# A minibinder against an Actinomycetes DUF3883 domain-containing protein

Target sequence: MLLALRRTLQTQTETRLDQLQRLIDVHLTDPVLVARIRVHAAADPATRDEIDSELLSMRLVAAMLRDERWQVEDVHTEGRGYDLDARRHSQVRHIEVKGVLGSAASDGVRMTGNEVLIATQHRKNYWLYVVDQCADGTGRLFGAYEDPATLFATDMTGDAIFRVPGSSLKNAPGSNL

Starting binder: SARDRLRLLAKVAINSMGFPKEGVEEFVEWVEEVADEAEEEGDEDAEELVDEINDPFSKFLLAQQ

This is the structural model for those sequences.
Amino acid sequence: MLLALRRTLQTQTETRLDQLQRLIDVHLTDPVLVARIRVHAAADPATRDEIDSELLSMRLVAAMLRDERWQVEDVHTEGRGYDLDARRHSQVRHIEVKGVLGSAASDGVRMTGNEVLIATQHRKNYWLYVVDQCADGTGRLFGAYEDPATLFATDMTGDAIFRVPGSSLKNAPGSNL
Amino acid sequence: SARDRLRLLAKVAINSMGFPKEGVEEFVEWVEEVADEAEEEGDEDAEELVDEINDPFSKFLLAQQ
């Protein structure tokens, strides 16, 4: 019974996604609408301090994981939608690292739509590591969050860029506070 | 929950990717109806059914980028 229902749902899902594709194709050929999408998708550039915070944070998280006997690869330039690939025994963590100059509890962290999509694909294998207090090379692990797309699904705010609120990071399982 | 993830995916489609809101919302409503019907029939796997739809939906969205 469940297997037969799943086959029917797979076919229905394919049909409905095909219908949505046709609507998208008509919708995106409108020059006025394409211009609106481009304006809406414009992103704020990262500051030098934000770039330095992420590099510091990646080094901190990688060192901490290696101290815990994880094999860690830096994959942030490979277009996978996360920064580190960590493996230990049969465990895998696809890790996005976010660095916050001040307090993650106050500021939260940003996630792009692509990062959210990748998080939903990898589920419990996707991890969000948040490092804060990154000024002058003093960063600390604020939290490590398994399956953040599920954990924060109702808390995320924003339009083109999503934000996990600092209160959500503070209160969730995985917080070091 | 799988429904919460479905709604998050819908937000990405509408807000980040600029997809037609009504079309995306109709897709979401269909998935929620599937889950509602499963729950009414006492099917404990309603969450799994939604996730089985979420997987191809998220792959569809990724393919548009």
């Amino acid at each position: 019974m469940l297997l037969a229902l799943r086959r029917t749902l797979q076919t229905q899902t394919e049909t409905r996604l095909d219908q949505l594709q046709r609507l998208i194709d008509v919708h995106l050929t409108d020059p006025v609408l394409v211009a609106r999408i481009r304006v809406h998708a414009a992103a704020d550039p990262a500051t030098r301090d934000e770039i330095d915070s992420e590099l510091l944070s990646m080094r901190l998280v990688a060192a901490m994981l290696r101290d815990e006997r994880w094999q860690v690869e830096d994959v942030h330039t490979e277009g996978r939608g996360y920064d580190l690939d960590a493996r230990r025994h049969s465990q895998v963590r696809h890790i996005e690292v976010k660095g916050v100059l001040g307090s993650a509890a106050s500021d939260g962290v940003r996630m792009t739509g692509n990062e959210v999509l990748i998080a939903t694909q990898h589920r419990k294998n996707y991890w969000l590591y948040v490092v804060d207090q990154c000024a002058d090379g003093t960063g600390r692990l604020f939290g490590a969050y398994e399956d953040p797309a599920t954990l924060f699904a109702t808390d995320m705010t924003g339009d083109a860029i999503f934000r996990v609120p600092g209160s959500s990071l503070k209160n969730a399982p995985g917080s070091n506070l | 929950s799988a429904r919460d993830r479905l709604r998050l995916l819908a937000k990405v489609a509408i807000n980040s990717m600029g997809f037609p809101k009504e079309g995306v919302e109709e897709f979401v409503e269909w998935v929620e109806e599937v889950a509602d019907e499963a729950e009414e029939e006492g099917d404990e796997d309603a969450e799994e059914l939604v996730d089985e739809i979420n997987d191809p939906f998220s792959k569809f969205l990724l393919a548009q980028q």

All structures and effects described here are a model's predictions, unverified by measurement.

## Helix 1 and the following loop

Round 1 swapped binder leucine 9 to glutamate, phenylalanine 19 to tyrosine and isoleucine 53 to leucine. Predicted engagement faded sharply, and no reliable pose emerged. Binder Leu9 had rested against target Thr120, where a charge may have been costly to bury. The starting design remained the parent sequence, which only an improvement could replace.

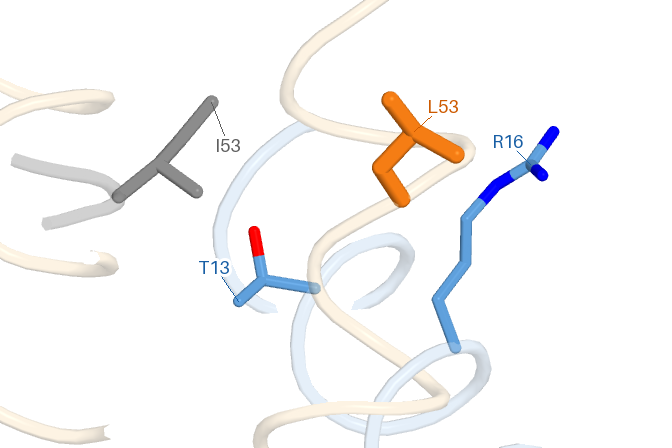
Isoleucine 53 to leucine, overlaid on the parent pose near target Thr13 and Arg16, with old side chains gray, new ones orange and target residues blue. Only one of the repeated predictions is pictured each time, with dashes for its possible hydrogen bonds; the description keeps to bonds found in a majority of the models.

Round 2 changed leucine 9 to glutamine, valine 34 to isoleucine and serine 58 to valine. The prediction improved, and all three swaps were carried forward. Binder Gln9 kept its contact with target Thr120 and added a hydrogen bond to it. Binder Val58 traded a hydrogen bond to target Gln121 for hydrophobic contact with target Leu117, while Ile34 still met target Leu9. A neutral amide and added nonpolar surface plausibly suited this mixed patch, though neither was tested alone.

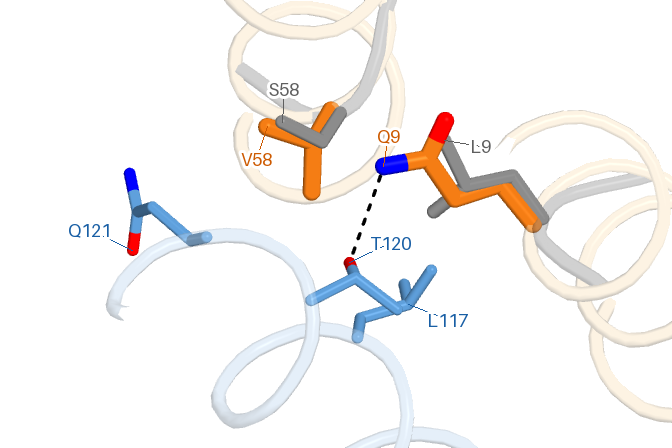
Serine 58 to valine and leucine 9 to glutamine, with target Leu117, Thr120 and Gln121.

Round 3 swapped proline 20 to histidine, phenylalanine 27 to isoleucine and glutamate 52 to tyrosine. The variant seemed, in the model, to bind far less strongly than the parent sequence. Binder His20 hydrogen-bonded to target His27 but left Ile24, binder Ile27 shifted from target Leu17 to Leu20, and binder Tyr52 gave up the salt bridge to target Arg6. The new contacts apparently did not repay these losses.

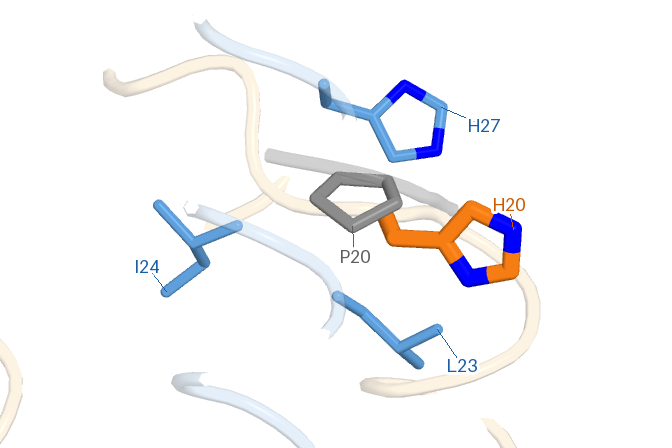
Proline 20 to histidine, with target Leu23, Ile24 and His27.

Round 4 changed serine 16 to threonine and glutamine 64 to asparagine. The variant performed better in prediction and became the parent sequence. Binder Thr16 still bonded to the backbone of target Asp159, though no longer to Ala160, and binder Asn64 preserved the hydrogen bond to target Gln21. These contacts did not explain the gain.

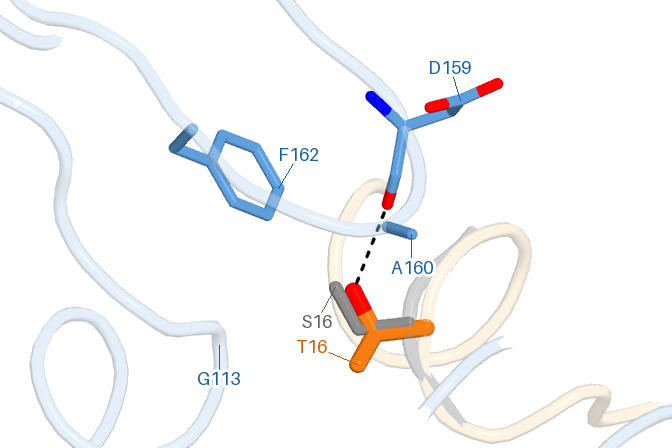
Serine 16 to threonine, with target Gly113, Asp159, Ala160 and Phe162.

## The hydrophobic patches and their charged edges

Round 5 introduced leucine 8 to valine, glutamine 9 to phenylalanine and leucine 61 to phenylalanine. The binder became much weaker in the model, with no dependable pose. Binder Leu8 had nestled among target Val116, Ala149, Ala153, Met156 and Phe162. Valine may have underfilled that site, and phenylalanine at binder position 9 could not hydrogen-bond to target Thr120.

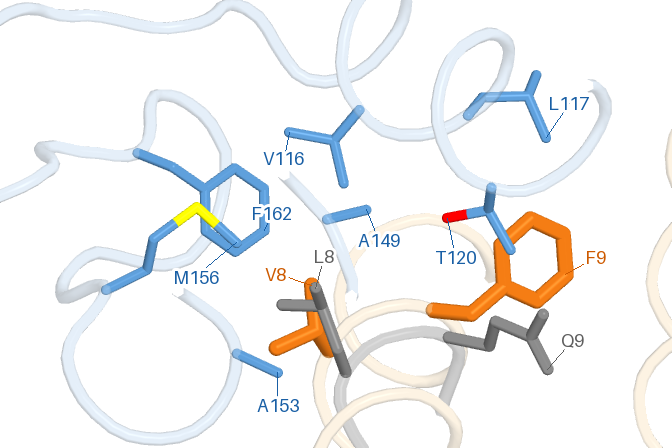
Leucine 8 to valine and glutamine 9 to phenylalanine, with target Val116, Leu117, Thr120 and Phe162.

Round 6 swapped lysine 11 to phenylalanine, tryptophan 30 to threonine and phenylalanine 60 to glutamine. This variant was predicted to bind far less tightly and could not be placed confidently. Binder Trp30 had covered target Leu9, Gln12, Thr13 and Arg16, and binder Phe60 had covered target Leu17, Leu20, Gln21 and Ile24. Smaller polar residues probably could not replace those broad rings.

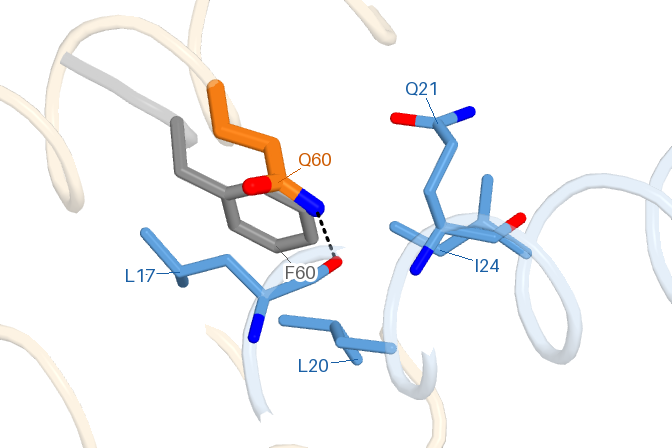
Phenylalanine 60 to glutamine, with target Leu17, Leu20, Gln21 and Ile24.

Round 7 changed arginine 5 to lysine and glutamate 52 to aspartate. Modelled engagement fell steeply. Binder Lys5 still hydrogen-bonded to target Thr150, and Asp52 still paired with target Arg6, but each lost its packing against that partner. Side-chain length therefore seemed to matter beyond charge.

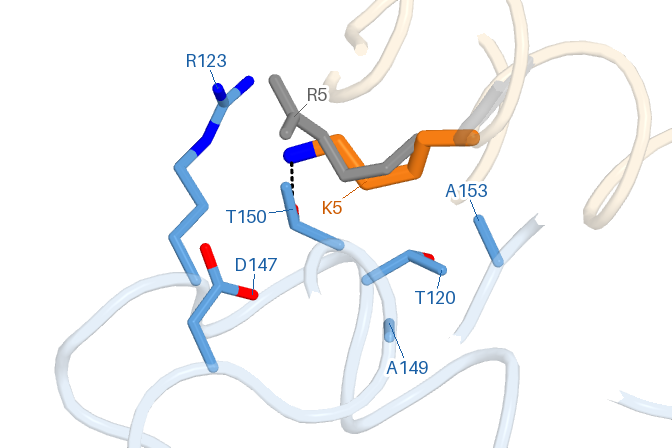
Arginine 5 to lysine, with target Thr120, Arg123 and Thr150.

Round 8 swapped leucine 8 to phenylalanine, valine 12 to arginine and phenylalanine 60 to glutamate. The prediction was far worse than for the parent sequence, and the pose was uncertain. Binder Val12 had sat against target Gly113, Val116, Leu117 and Phe162. Charges at binder positions 12 and 60 faced largely nonpolar surfaces, while Phe8 may have crowded its site.

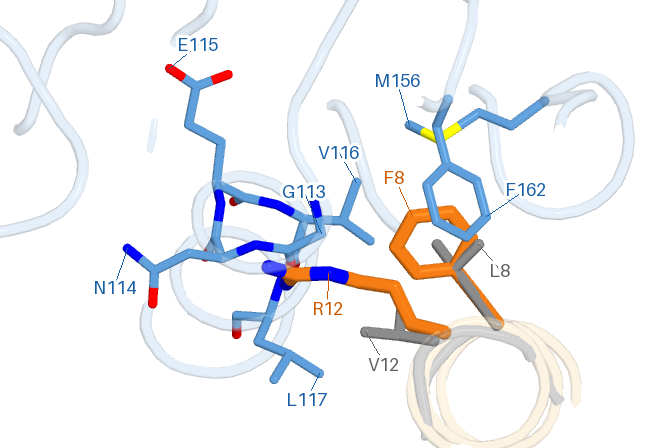
Leucine 8 to phenylalanine and valine 12 to arginine, overlaid on the parent pose near target Val116, Leu117, Met156 and Phe162.

Round 9 changed phenylalanine 19 to arginine, phenylalanine 60 to isoleucine and asparagine 64 to tryptophan. Computed binding seemed much weaker, without a trustworthy pose. Both binder phenylalanines had touched target Ile24, so losing them together, along with the amide that bonded to target Gln21, may have undone this region.

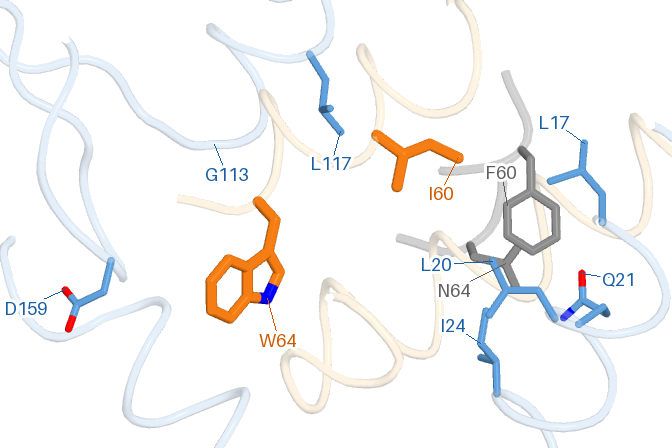
Phenylalanine 60 to isoleucine and asparagine 64 to tryptophan, overlaid on the parent pose near target Leu17, Leu20, Gln21 and Ile24.

Round 10 swapped glutamine 9 to isoleucine, asparagine 15 to phenylalanine and glutamate 48 to glutamine. The variant performed far worse in the model. Binder Ile9 kept its neighbors but lost the hydrogen bond to target Thr120, and binder Gln48 lost the salt bridge to target Arg6. Either loss could have contributed, while binder Phe15 stayed against target Asp159.

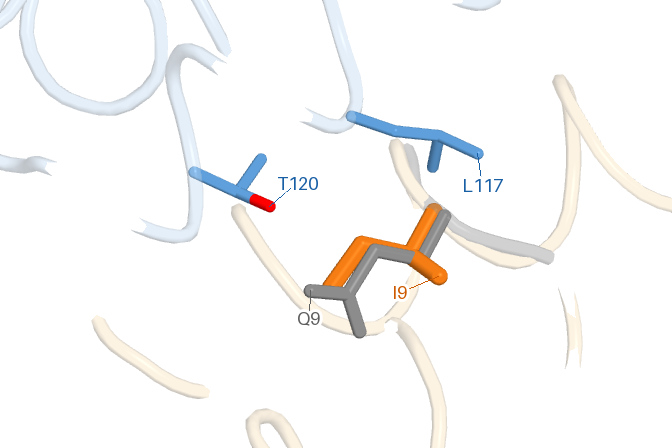
Glutamine 9 to isoleucine, with target Leu117 and Thr120.

Round 11 introduced phenylalanine 27 to proline and leucine 61 to methionine. The binder became far weaker by prediction and had no clear pose. Binder Phe27 had lain against target Arg16 and Leu17, and Leu61 against target Leu117. Proline removed the aromatic ring and, lacking a backbone NH, may have disrupted helix 2.

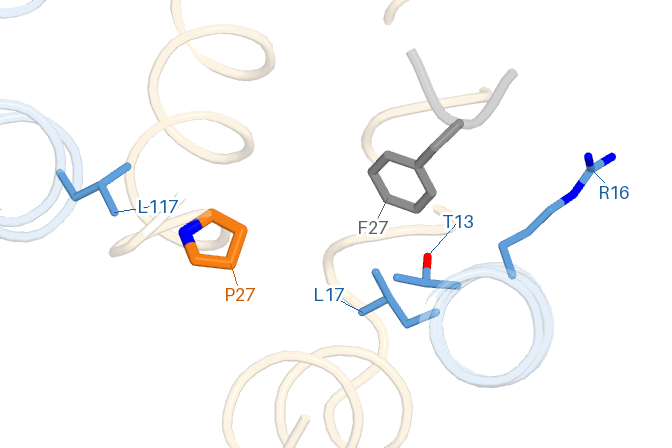
Phenylalanine 27 to proline, overlaid on the parent pose near target Arg16 and Leu17.

## The target loop around Gly158

Round 12 changed lysine 11 to arginine, phenylalanine 19 to leucine and aspartate 45 to glutamate. The variant was predicted to bind more tightly and became the parent sequence. Binder Arg11 stayed against target Phe162 and added hydrogen bonds to the backbone of Met156 and Gly158, a natural role for a guanidinium group. Binder Leu19 preserved contact with target Ile24, and the longer Glu45 reached target Leu2.

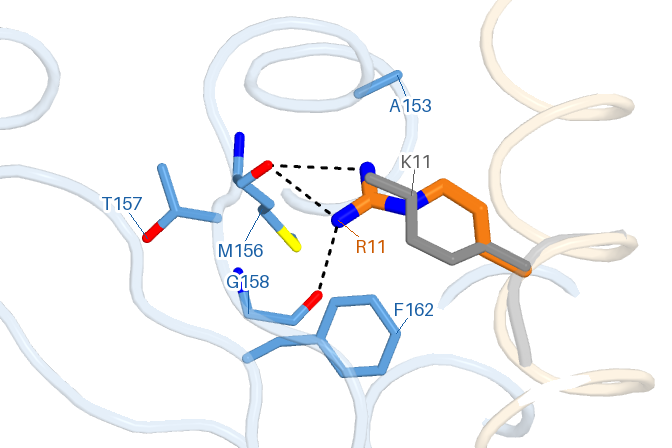
Lysine 11 to arginine, with target Met156, Gly158 and Phe162.

Round 13 swapped arginine 11 to valine, alanine 38 to lysine and aspartate 51 to glutamine. Predicted engagement dropped greatly. Binder Val11 still touched target Phe162 but could not bond to the loop, and binder Gln51 lost the salt bridge to target Arg123. Both were plausible causes, whereas binder Lys38 only grazed the target.

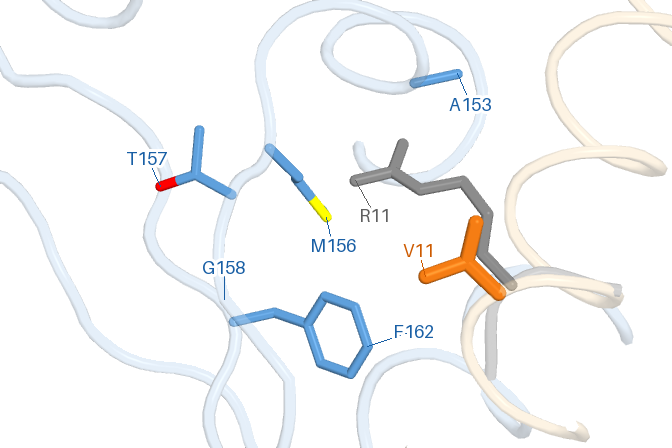
Arginine 11 to valine, with target Met156, Gly158 and Phe162.

## The target's N-terminal helix and Arg123

Round 14 changed glycine 23 to isoleucine, tryptophan 30 to tyrosine and phenylalanine 60 to leucine. The prediction was far worse than for the parent sequence. Binder Tyr30 hydrogen-bonded to target Thr13 but left Leu9, while binder Leu60 kept its partners. Binder Ile23 settled against target Leu20 and Leu23, perhaps displacing binder Pro20 and Val24, which both lost contacts.

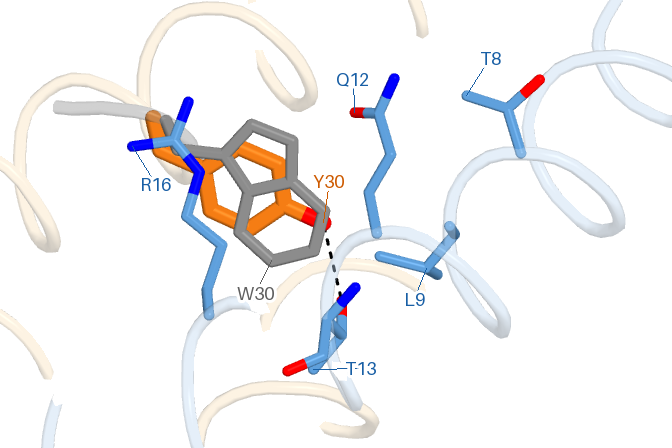
Tryptophan 30 to tyrosine, with target Leu9, Gln12, Thr13 and Arg16.

Round 15 swapped tryptophan 30 to glutamate, isoleucine 53 to methionine and glutamine 65 to glutamate. Modelled binding seemed weaker than that of the parent sequence. Binder Glu30 formed a salt bridge with target Arg16 but left Leu9 and Thr13, and binder Glu65 lost the hydrogen bond to target Asn114. The new ion pair may have softened the loss of the ring.

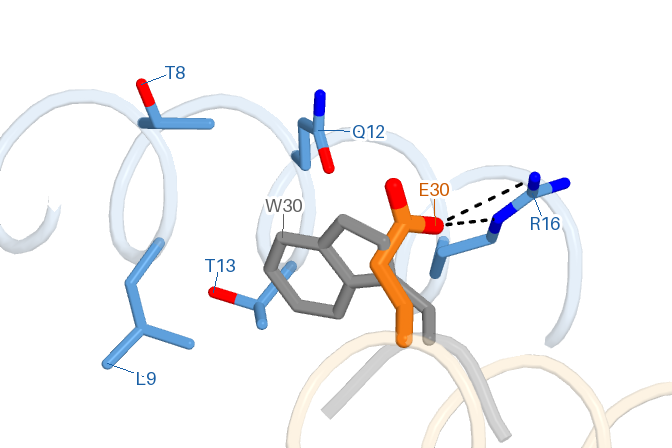
Tryptophan 30 to glutamate, with target Leu9, Gln12, Thr13 and Arg16.

Round 16 reverted glutamate 45 to aspartate and asparagine 64 to glutamine. The variant performed on par with the parent sequence in prediction and was not adopted. Binder Asp45 scarcely reached target Leu2, while binder Gln64 kept the bond to target Gln21 and added contact with Ile24. The effects were presumably small or offsetting.

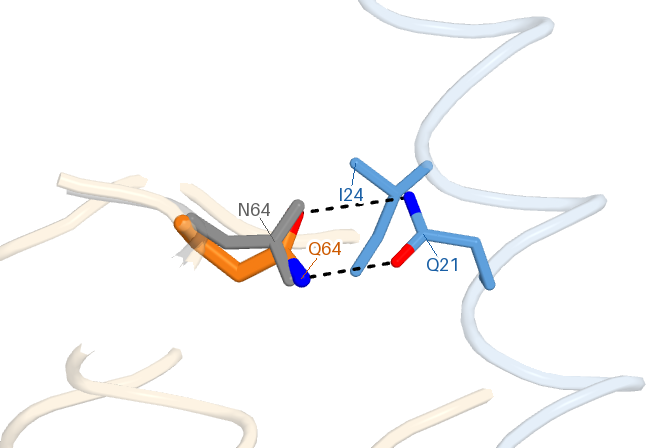
Asparagine 64 to glutamine, with target Gln21 and Ile24.

Round 17 introduced arginine 5 to lysine and arginine 11 to phenylalanine. The binder became much weaker in the model and lacked a reliable pose. Phe11 could not reproduce the side-chain bonds to the target loop. Binder Arg5 had bonded to target Thr150 and lain against Thr120 and Arg123, so lysine may have lost packing, as in round 7.

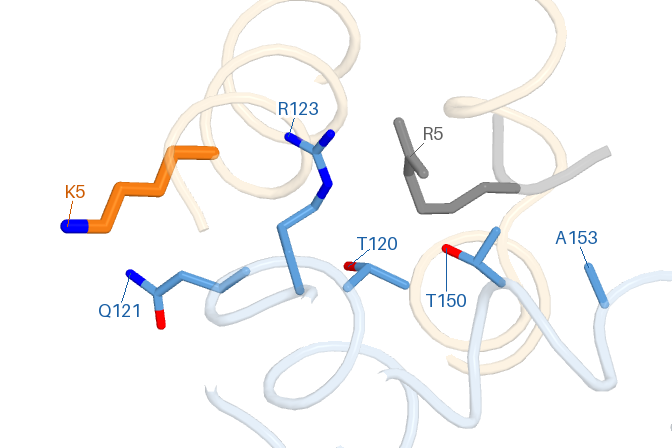
Arginine 5 to lysine, overlaid on the parent pose near target Thr120, Arg123 and Thr150.

## The whole interface

The best design came from round 12 and carried the swaps of rounds 2, 4 and 12. It had a confidently modelled interface and was predicted to be far better than the start.

Final binder: SARDRLRLQARVAINTMGLPKEGVEEFVEWVEEIADEAEEEGDEEAEELVDEINDPFVKFLLANQ

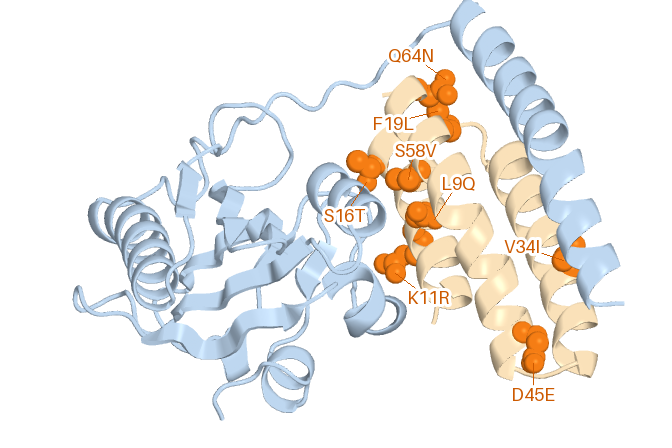
The final complex, with the target pale blue, the binder pale orange and side chains that differ from the start as orange spheres.

Although no swap was tested alone, the predictions favored two nonpolar regions. Binder Phe27, Trp30 and Phe60 covered the target's N-terminal helix, while aliphatic binder Leu8, Val12, Val58, Leu61 and Leu62 met the surface around target Val116, Leu117 and Phe162.

Around these, the predictions favored specific polar pairings from binder to target: Gln9 to Thr120, Arg11 to the Met156 and Gly158 backbone, Arg5 to Thr150, Glu48 and Glu52 to Arg6, Asp51 to Arg123, and either amide at position 64 to Gln21. They disfavored variants that shrank the large aromatics, put charge on nonpolar patches, removed those salt bridges, replaced Arg5 or Arg11, or placed proline at position 27.